# A nanobody against 2-hydroxychromene-2-carboxylate isomerase

The target is 2-hydroxychromene-2-carboxylate isomerase from Myxococcia: MDSATFDFFYDLSSPYSYLASTQLRGISERTGARPRLYPITLGGLRKATGHQIPPPQQLSYMAQDTARWAQKYGVPMQIPKAFPVSTILPLRTVVAAARNGGGERAMQALFRAYWGEGEDISDPALVERVLRDASLDGKRLVAMAAEQDVKDELRKNTDLALARGVFGVPTIFVGERSFWGNDRLEFVESALRQAPLAK

The starting nanobody, numbered sequentially along its chain: QLQLVESGGGLVQPGGSLRLSCEASGSRVSMNVSAWYRQAPGKQRELVAWITPTGSTDYADSVKGRFTISRDNAKNTVYLQMNSLRPEDTAIYYCAALEVEDNRASFHWGKGTPVTVSS

This is the structural model for those sequences.
Amino acid sequence: MDSATFDFFYDLSSPYSYLASTQLRGISERTGARPRLYPITLGGLRKATGHQIPPPQQLSYMAQDTARWAQKYGVPMQIPKAFPVSTILPLRTVVAAARNGGGERAMQALFRAYWGEGEDISDPALVERVLRDASLDGKRLVAMAAEQDVKDELRKNTDLALARGVFGVPTIFVGERSFWGNDRLEFVESALRQAPLAK
Amino acid sequence: QLQLVESGGGLVQPGGSLRLSCEASGSRVSMNVSAWYRQAPGKQRELVAWITPTGSTDYADSVKGRFTISRDNAKNTVYLQMNSLRPEDTAIYYCAALEVEDNRASFHWGKGTPVTVSS
Repeated sequence: MDSATFDFFYDLSSPYSYLASTQLRGISERTGARPRLYPITLGGLRKATGHQIPPPQQLSYMAQDTARWAQKYGVPMQIPKAFPVSTILPLRTVVAAARNGGGERAMQALFRAYWGEGEDISDPALVERVLRDASLDGKRLVAMAAEQDVKDELRKNTDLALARGVFGVPTIFVGERSFWGNDRLEFVESALRQAPLAK
Repeated sequence: QLQLVESGGGLVQPGGSLRLSCEASGSRVSMNVSAWYRQAPGKQRELVAWITPTGSTDYADSVKGRFTISRDNAKNTVYLQMNSLRPEDTAIYYCAALEVEDNRASFHWGKGTPVTVSS
């Protein structure tokens, strides 16, 4: 029997997914629980659920709000000059990296490059460098992003999210309980502290 | 600072068409997500249509199928094609855009361009 686990559904395009991702290690250290990471496409979620693109006034608020959370967490945050970019390529490299246990490292490096450093993660050369600097085979991972089974796995993750009722990211599951948003992590942690007892 | 200037408003008959333009200017101009709003006399300003830098769009229900937002990033310009105009479309139309500069995002309004739809 594994210790408690939690499922983390995210897209690299989400600044709140970045913020939540910076907290996952601390949650694991305090609870003993391990994350399962599910890269998905937020565009796929929006198309399937009919949710609208955030309008510019809402995005202006989100820029302020994410800056507050970043300050609270002590992590770098900036609005990338290239925002928004397609995250399809880098998400596929994360899927590919996970096949050899590199999924979390790839996710963290690409999140940091985009939201921490403001870099354009839609650029294959930049993705290759970021992954290489994270001690991953960036050239191979970028090449693997074009393989059909990697493309299919990202699509499958997005379909799984929809089937579980995910309508936005980040979404975390502890068992069947869902928690949507970076501002719900204290409830995630509470649920994890009680998960072995509740079984 | 990002400055937004609308043009193309005017008087038009019901069923007619107008094309509004919103041109951004300033040092190192970069319009991010951009929108058209409108404000009829005595009413609150309402969101009409918006567009991302990569061309994804959304619309208010009242204008779907009649209005089309588009952009030309090379010209730093956002357009609103308004077809099948109705008297209830009469309003001042405002361009709005998110500016991303120096790690910060800020929201900007244009000065507005009047549109009158009347017989």

All structures and effects on binding described here are computer predictions, not laboratory measurements.

## CDR1 and CDR3 around the target's P56

What happens when the binder changes from V to I at position 33? This CDR1 valine rests against the target's P56 and L59. Predicted affinity decreases, so the starting sequence remains the best design so far. The model cannot place the mutant reliably, which leaves no new contacts to examine. Isoleucine is only one carbon larger, so space here may be tight.

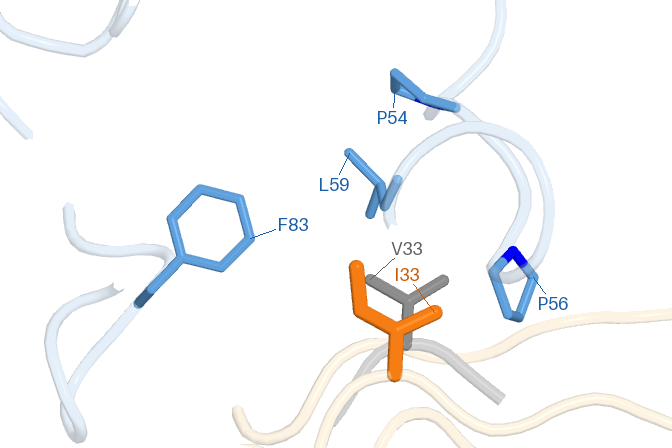
V to I at binder position 33, with the old side chain in gray, the new one in orange, and target residues P54, P56, L59 and F83 in blue. Dashes in these pictures mark polar contacts in a single prediction; the text follows the consensus of the predictions, so the two can differ.

How does F to N at position 107 fare? In CDR3, the phenylalanine lies against the target's P56 and Q57. The mutation is predicted to be harmless, but it brings no clear gain and is not kept. Asparagine touches both residues too, and its backbone forms a hydrogen bond with target S60. Elsewhere, binder L98 reaches target P56, and binder D58 trades its hydrogen bond to the target's I53 backbone for one to Q52. The aromatic ring seems dispensable, perhaps because these adjustments offset its loss.

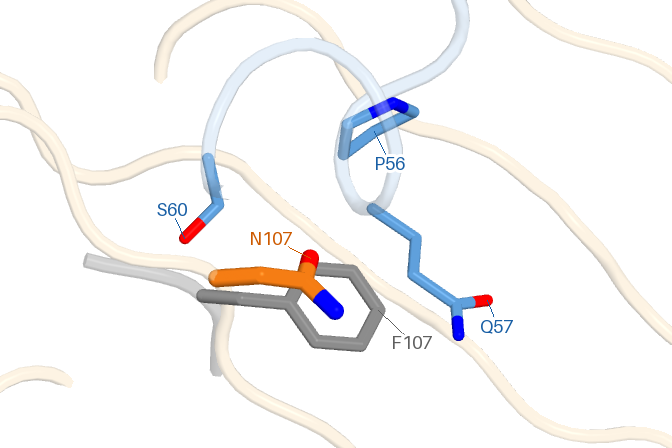
F to N at binder position 107, beside target P56, Q57 and S60.

What about L to F at position 98 together with V to A at position 100? Both sit in CDR3, the leucine against target L59 and S60 and the valine against target I79. The modelled interface deteriorates sharply, and no dependable binding arrangement emerges. The ring may crowd the target's helix, or alanine may leave a hydrophobic gap, but this round cannot separate the two.

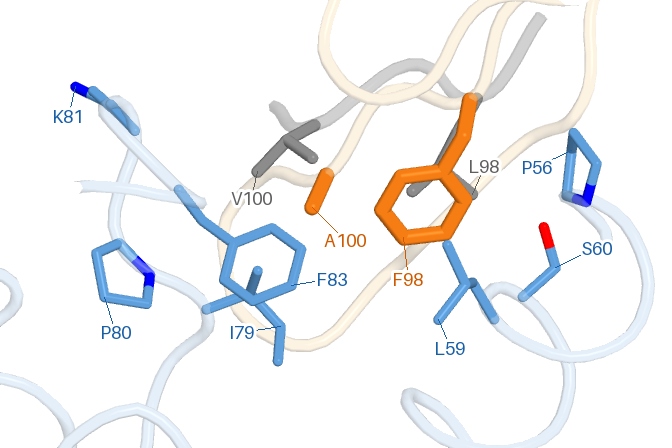
L to F at binder position 98 and V to A at position 100, near target L59, S60, I79 and F83.

## CDR2 and CDR3 along the target's loops

What follows from D to G at position 58 with S to V at position 106? The CDR2 aspartate touches target Q52 and I53 and hydrogen-bonds to the I53 backbone, while the CDR3 serine only grazes target S60. The pair is predicted to weaken binding greatly, and the nanobody's placement becomes uncertain. Removing a well-connected side chain at position 58 is a plausible cause, though the valine could contribute.

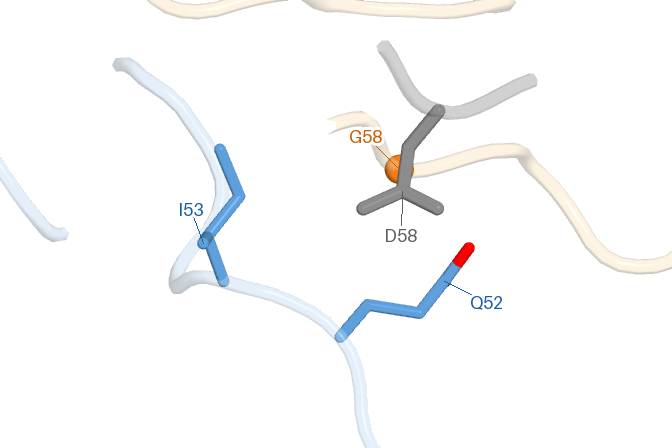
D to G at binder position 58, beside target Q52 and I53.

How does the binder respond to N to T at position 103 and S to T at position 106? The CDR3 asparagine leans on target Q78, and the serine has only its faint contact with target S60. This variant is less likely to bind, by the model, and its contacts cannot be read with confidence. Threonine branches close to the backbone, so either mutation might restrict the shape of the loop.

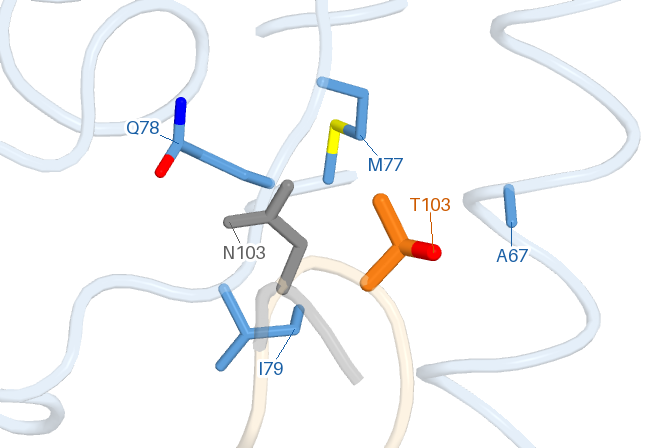
N to T at binder position 103, near target M77, Q78 and I79.

What if N to T at position 103 comes with Y to H at position 59? The asparagine touches target Q78, and the CDR2 tyrosine hydrogen-bonds through its backbone to target Q52. Predicted affinity decreases steeply, again without a trustworthy structure. The larger drop hints that this histidine costs more than threonine at position 106. The contacts do not explain why, since histidine could make the same backbone bond.

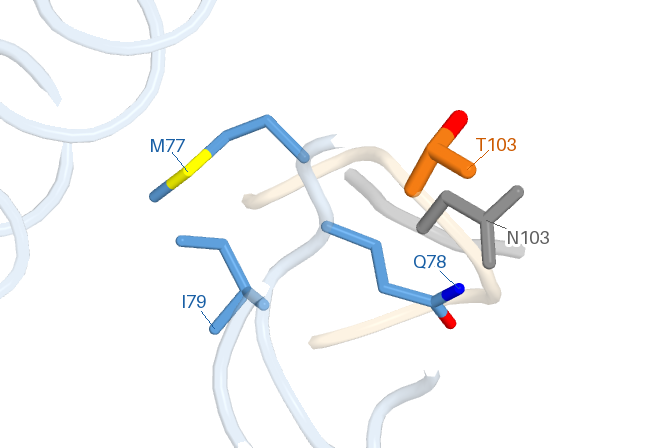
N to T at binder position 103, with target M77, Q78 and I79.

## Around the target's Q52 to S60 segment

What do R to E at position 28 and V to M at position 33 do in CDR1? The arginine has no lasting contact with the target, while the valine meets target P56 and L59. Together the mutations are predicted to be harmful. Glutamate also finds no stable partner, and methionine keeps the valine's contacts while adding target P55. Touching more residues need not mean a better fit: methionine may be too bulky, although the charge reversal could also matter.

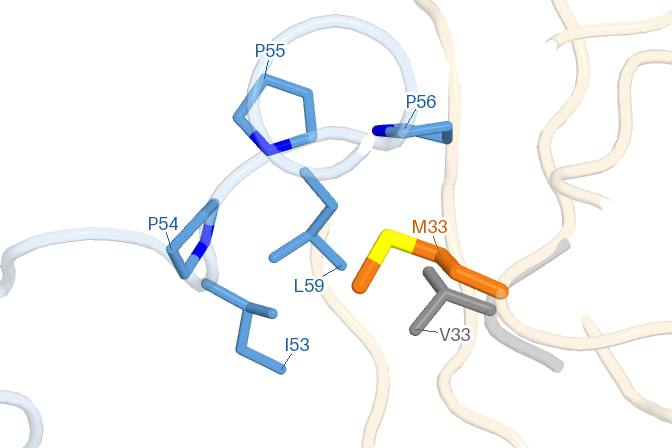
V to M at binder position 33, near target P55, P56 and L59.

What is the effect of N to L at position 103 with F to Q at position 107? The asparagine sits against target Q78, and the phenylalanine against target P56 and Q57. By the model, the result is far less likely to bind, and no clear complex forms. Since position 107 tolerates asparagine, a similar amide, suspicion leans toward the hydrophobic leucine, but neither mutation is tested alone.

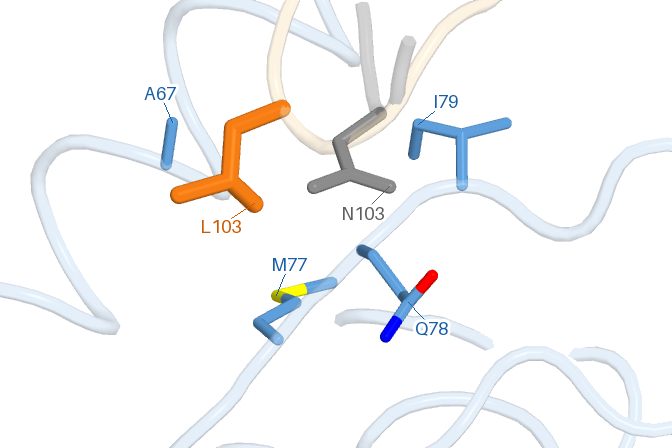
N to L at binder position 103, near target M77, Q78 and I79.

What comes of D to E at position 58? The aspartate contacts target Q52 and I53, with a hydrogen bond to the I53 backbone. Predicted affinity increases, and this variant replaces the starting sequence as the best design so far. Glutamate has the same partners, so the contacts alone do not explain the gain. Its extra carbon may let the acidic group reach the target's backbone with less strain.

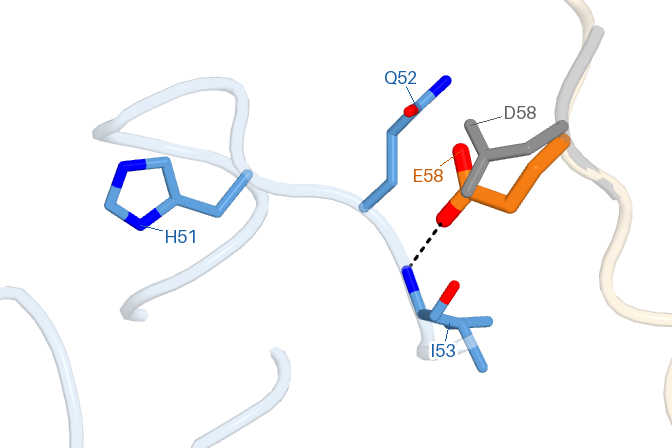
D to E at binder position 58, beside target H51, Q52 and I53.

With that glutamate in place, how does A to F at position 35 fare? The small CDR1 alanine sits against target P56. The mutation is predicted to be very harmful, and the model settles on no reliable arrangement. An aromatic ring can stack well on proline, but probably lacks room in a space that suits a methyl group.

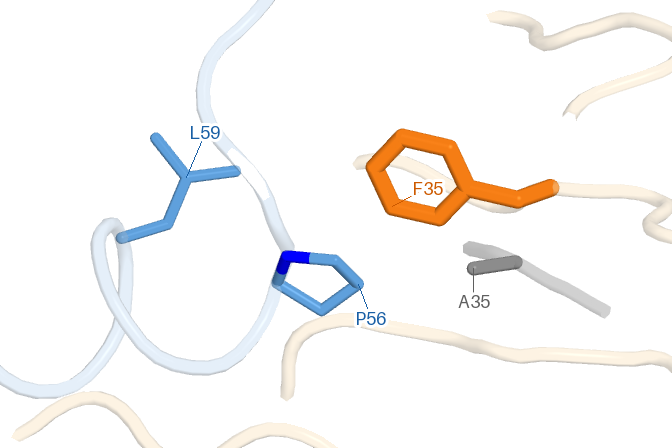
A to F at binder position 35, beside target P56 and L59.

And V to F at position 33? The valine makes hydrophobic contact with target P56 and L59. The modelled interface deteriorates severely, leaving the new contacts uncertain. Isoleucine, methionine and phenylalanine are all larger than valine, and every variant carrying one here loses predicted affinity, which suggests a size limit.

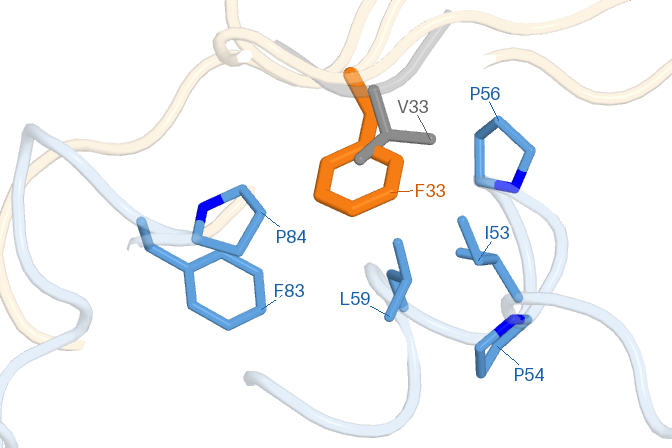
V to F at binder position 33, among target P54, P56, L59 and F83.

What does S to G at position 34 change? This CDR1 serine only brushes target P56. The mutation is predicted to weaken binding. Glycine has no consistent target contact, and binder V33, A35 and W50 lose touch with target L59, P56 and Q52, respectively. New hydrogen bonds join binder N32 to the target's K81 backbone, binder N103 to its I79 backbone, and the binder's A105 backbone to target S60. They apparently fail to compensate, so the serine may help hold its neighbors in position.

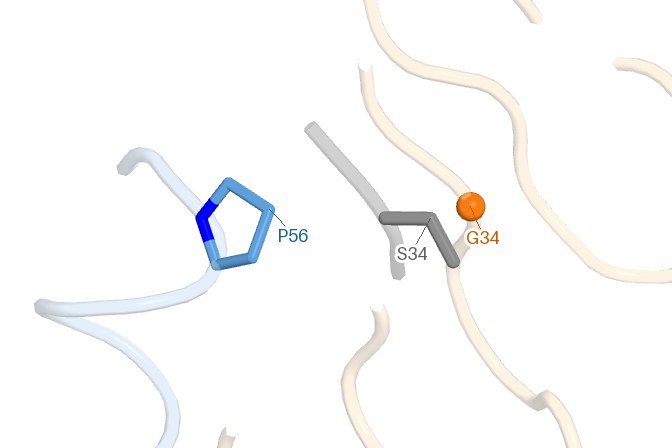
S to G at binder position 34, beside target P56.

How does E to Q at position 58 compare? Glutamate lies against target Q52 and I53 and hydrogen-bonds to the I53 backbone. Predicted affinity decreases, so glutamate stays. Glutamine preserves these contacts, but the backbone of neighboring binder Y59 loses its hydrogen bond to target Q52. The two side chains are nearly the same size, which suggests that the acidic group matters as well as length.

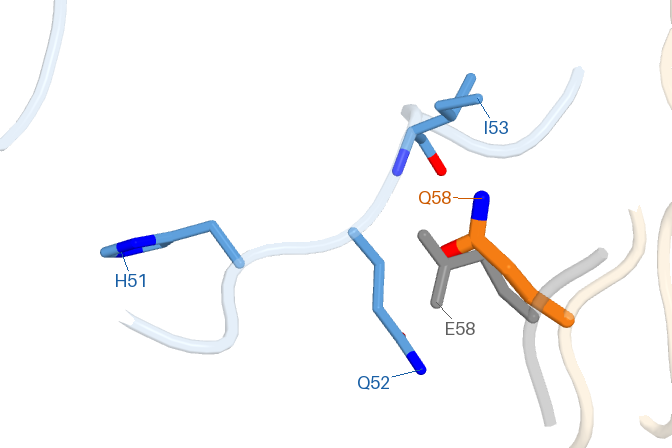
E to Q at binder position 58, beside target H51, Q52 and I53.

## The target's loop from Q78 to S86

What happens with T to R at position 54? This CDR2 threonine makes only glancing contact with target P84. The mutation is predicted to be helpful and joins E58 in the best design so far. Arginine rests against target S86, so its long, polar side chain probably reaches a part of the loop that threonine cannot.

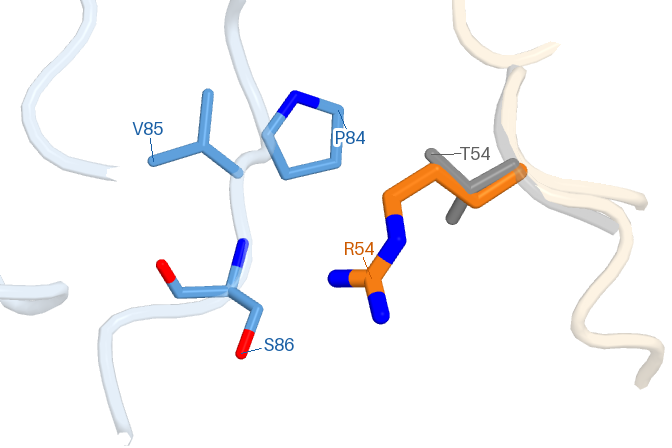
T to R at binder position 54, near target P84, V85 and S86.

What about V to S at position 29 with N to G at position 103? The CDR1 valine has no regular partner on the target. In the best design so far, the asparagine touches and hydrogen-bonds to target Q78, and its backbone bonds to that of target I79. The modelled interface improves, and both mutations are carried forward. Serine lightly touches target K81, glycine keeps only the backbone bond, and binder E101 gains a salt bridge with target K81. Glycine's flexibility may let CDR3 bring those charges together, though the serine could also be responsible.

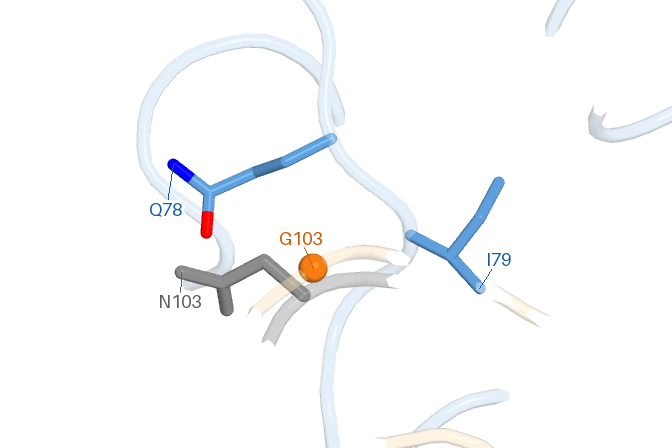
N to G at binder position 103, beside target Q78 and I79.

## Packing around the target's P55 and P56

How do L to I at position 98 and R to E at position 104 affect CDR3? The leucine contacts target L59 and S60, and the arginine just skims target I79. The pair is predicted to weaken binding and is dropped. Isoleucine exchanges target L59 for P56 while keeping S60, and glutamate makes no lasting contact. Binder Y37 and W109 now touch target Q57, with Y37 also hydrogen-bonding to it, but binder Y59 loses its backbone bond to target Q52. Either mutation might shift how the nanobody sits.

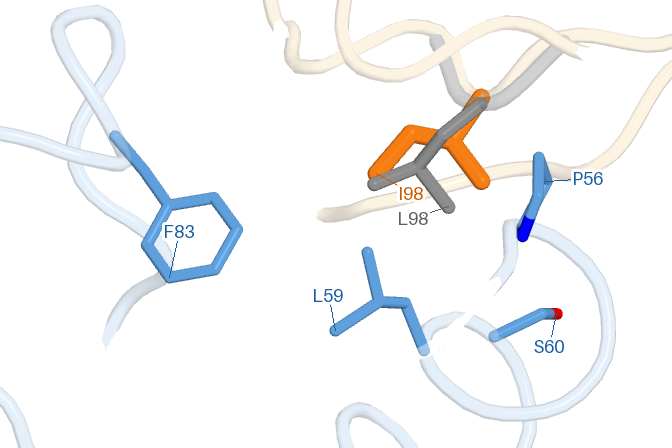
L to I at binder position 98, near target P56, L59, S60 and F83.

What results from N to M at position 32 with W to V at position 50? The CDR1 asparagine hydrogen-bonds to the target's F83 backbone. The CDR2 tryptophan covers target Q52, P55 and P56 and bonds to the I53 backbone. Predicted affinity decreases greatly. Methionine touches target F83, and valine touches target I53 and P55, but neither side chain can donate the original hydrogen bond. Binder E58 also loses its bond to target I53, and binder E101 its salt bridge. Lost polar anchors and a smaller packing surface probably both count, though each mutation's share is unknown.

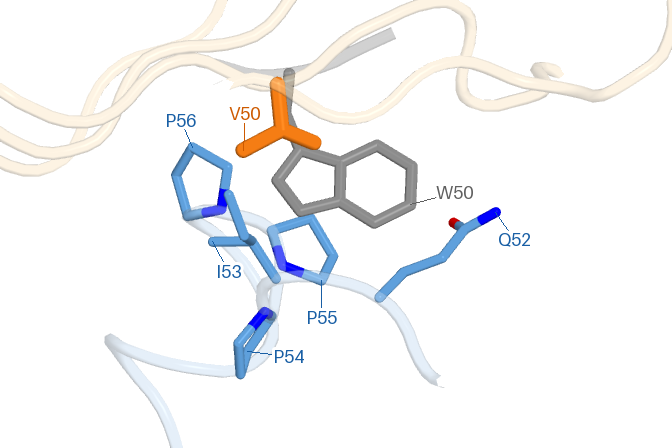
W to V at binder position 50, beside target Q52, I53, P55 and P56.

## The whole interface

The best design overall carries V to S at position 29, T to R at position 54, D to E at position 58 and N to G at position 103. By the model, it is far more likely to bind than the starting nanobody, and its interface is predicted with confidence.

Its sequence is: QLQLVESGGGLVQPGGSLRLSCEASGSRSSMNVSAWYRQAPGKQRELVAWITPRGSTEYADSVKGRFTISRDNAKNTVYLQMNSLRPEDTAIYYCAALEVEDGRASFHWGKGTPVTVSS

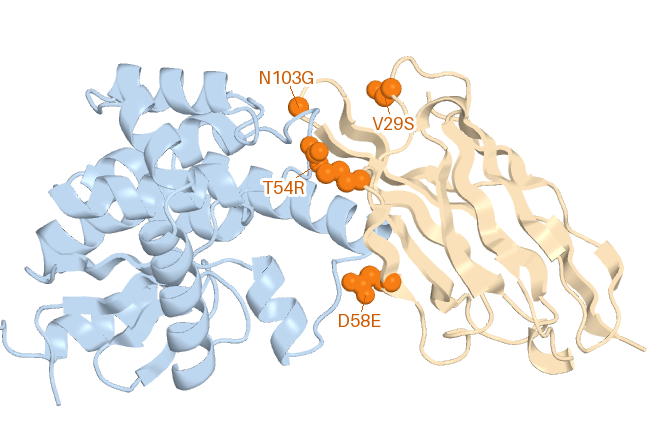
The whole final complex, with the target in pale blue, the binder in pale orange, and side chains that differ from the start as orange spheres.

What does this target want from a binder? Around the target's P55, P56 and L59, the predictions favor closely fitted hydrophobic side chains: small ones at binder V33 and A35, leucines at positions 47 and 98, and the broad ring of W50. Binder position 107 accepts either phenylalanine or asparagine.

Along the target's loops, they favor hydrogen bonds to the backbone, from binder W50 and E58 to target I53, binder N32 to target F83, and binder G103 to target I79. Glutamate is preferred to aspartate or glutamine at position 58. Binder V100 adds packing against target I79, and acidic E101 pairs with target K81 when serine at position 29 and glycine at position 103 come together. A long arginine is favored at position 54, although its contact with target S86 is not among the steady ones in the final complex.

The predictions argue against extra bulk at binder positions 33 and 35 and against glycine at position 34. On the less certain evidence of paired mutations, they also discourage threonine or leucine at position 103 and the replacement of binder N32, W50, Y59, L98 or V100.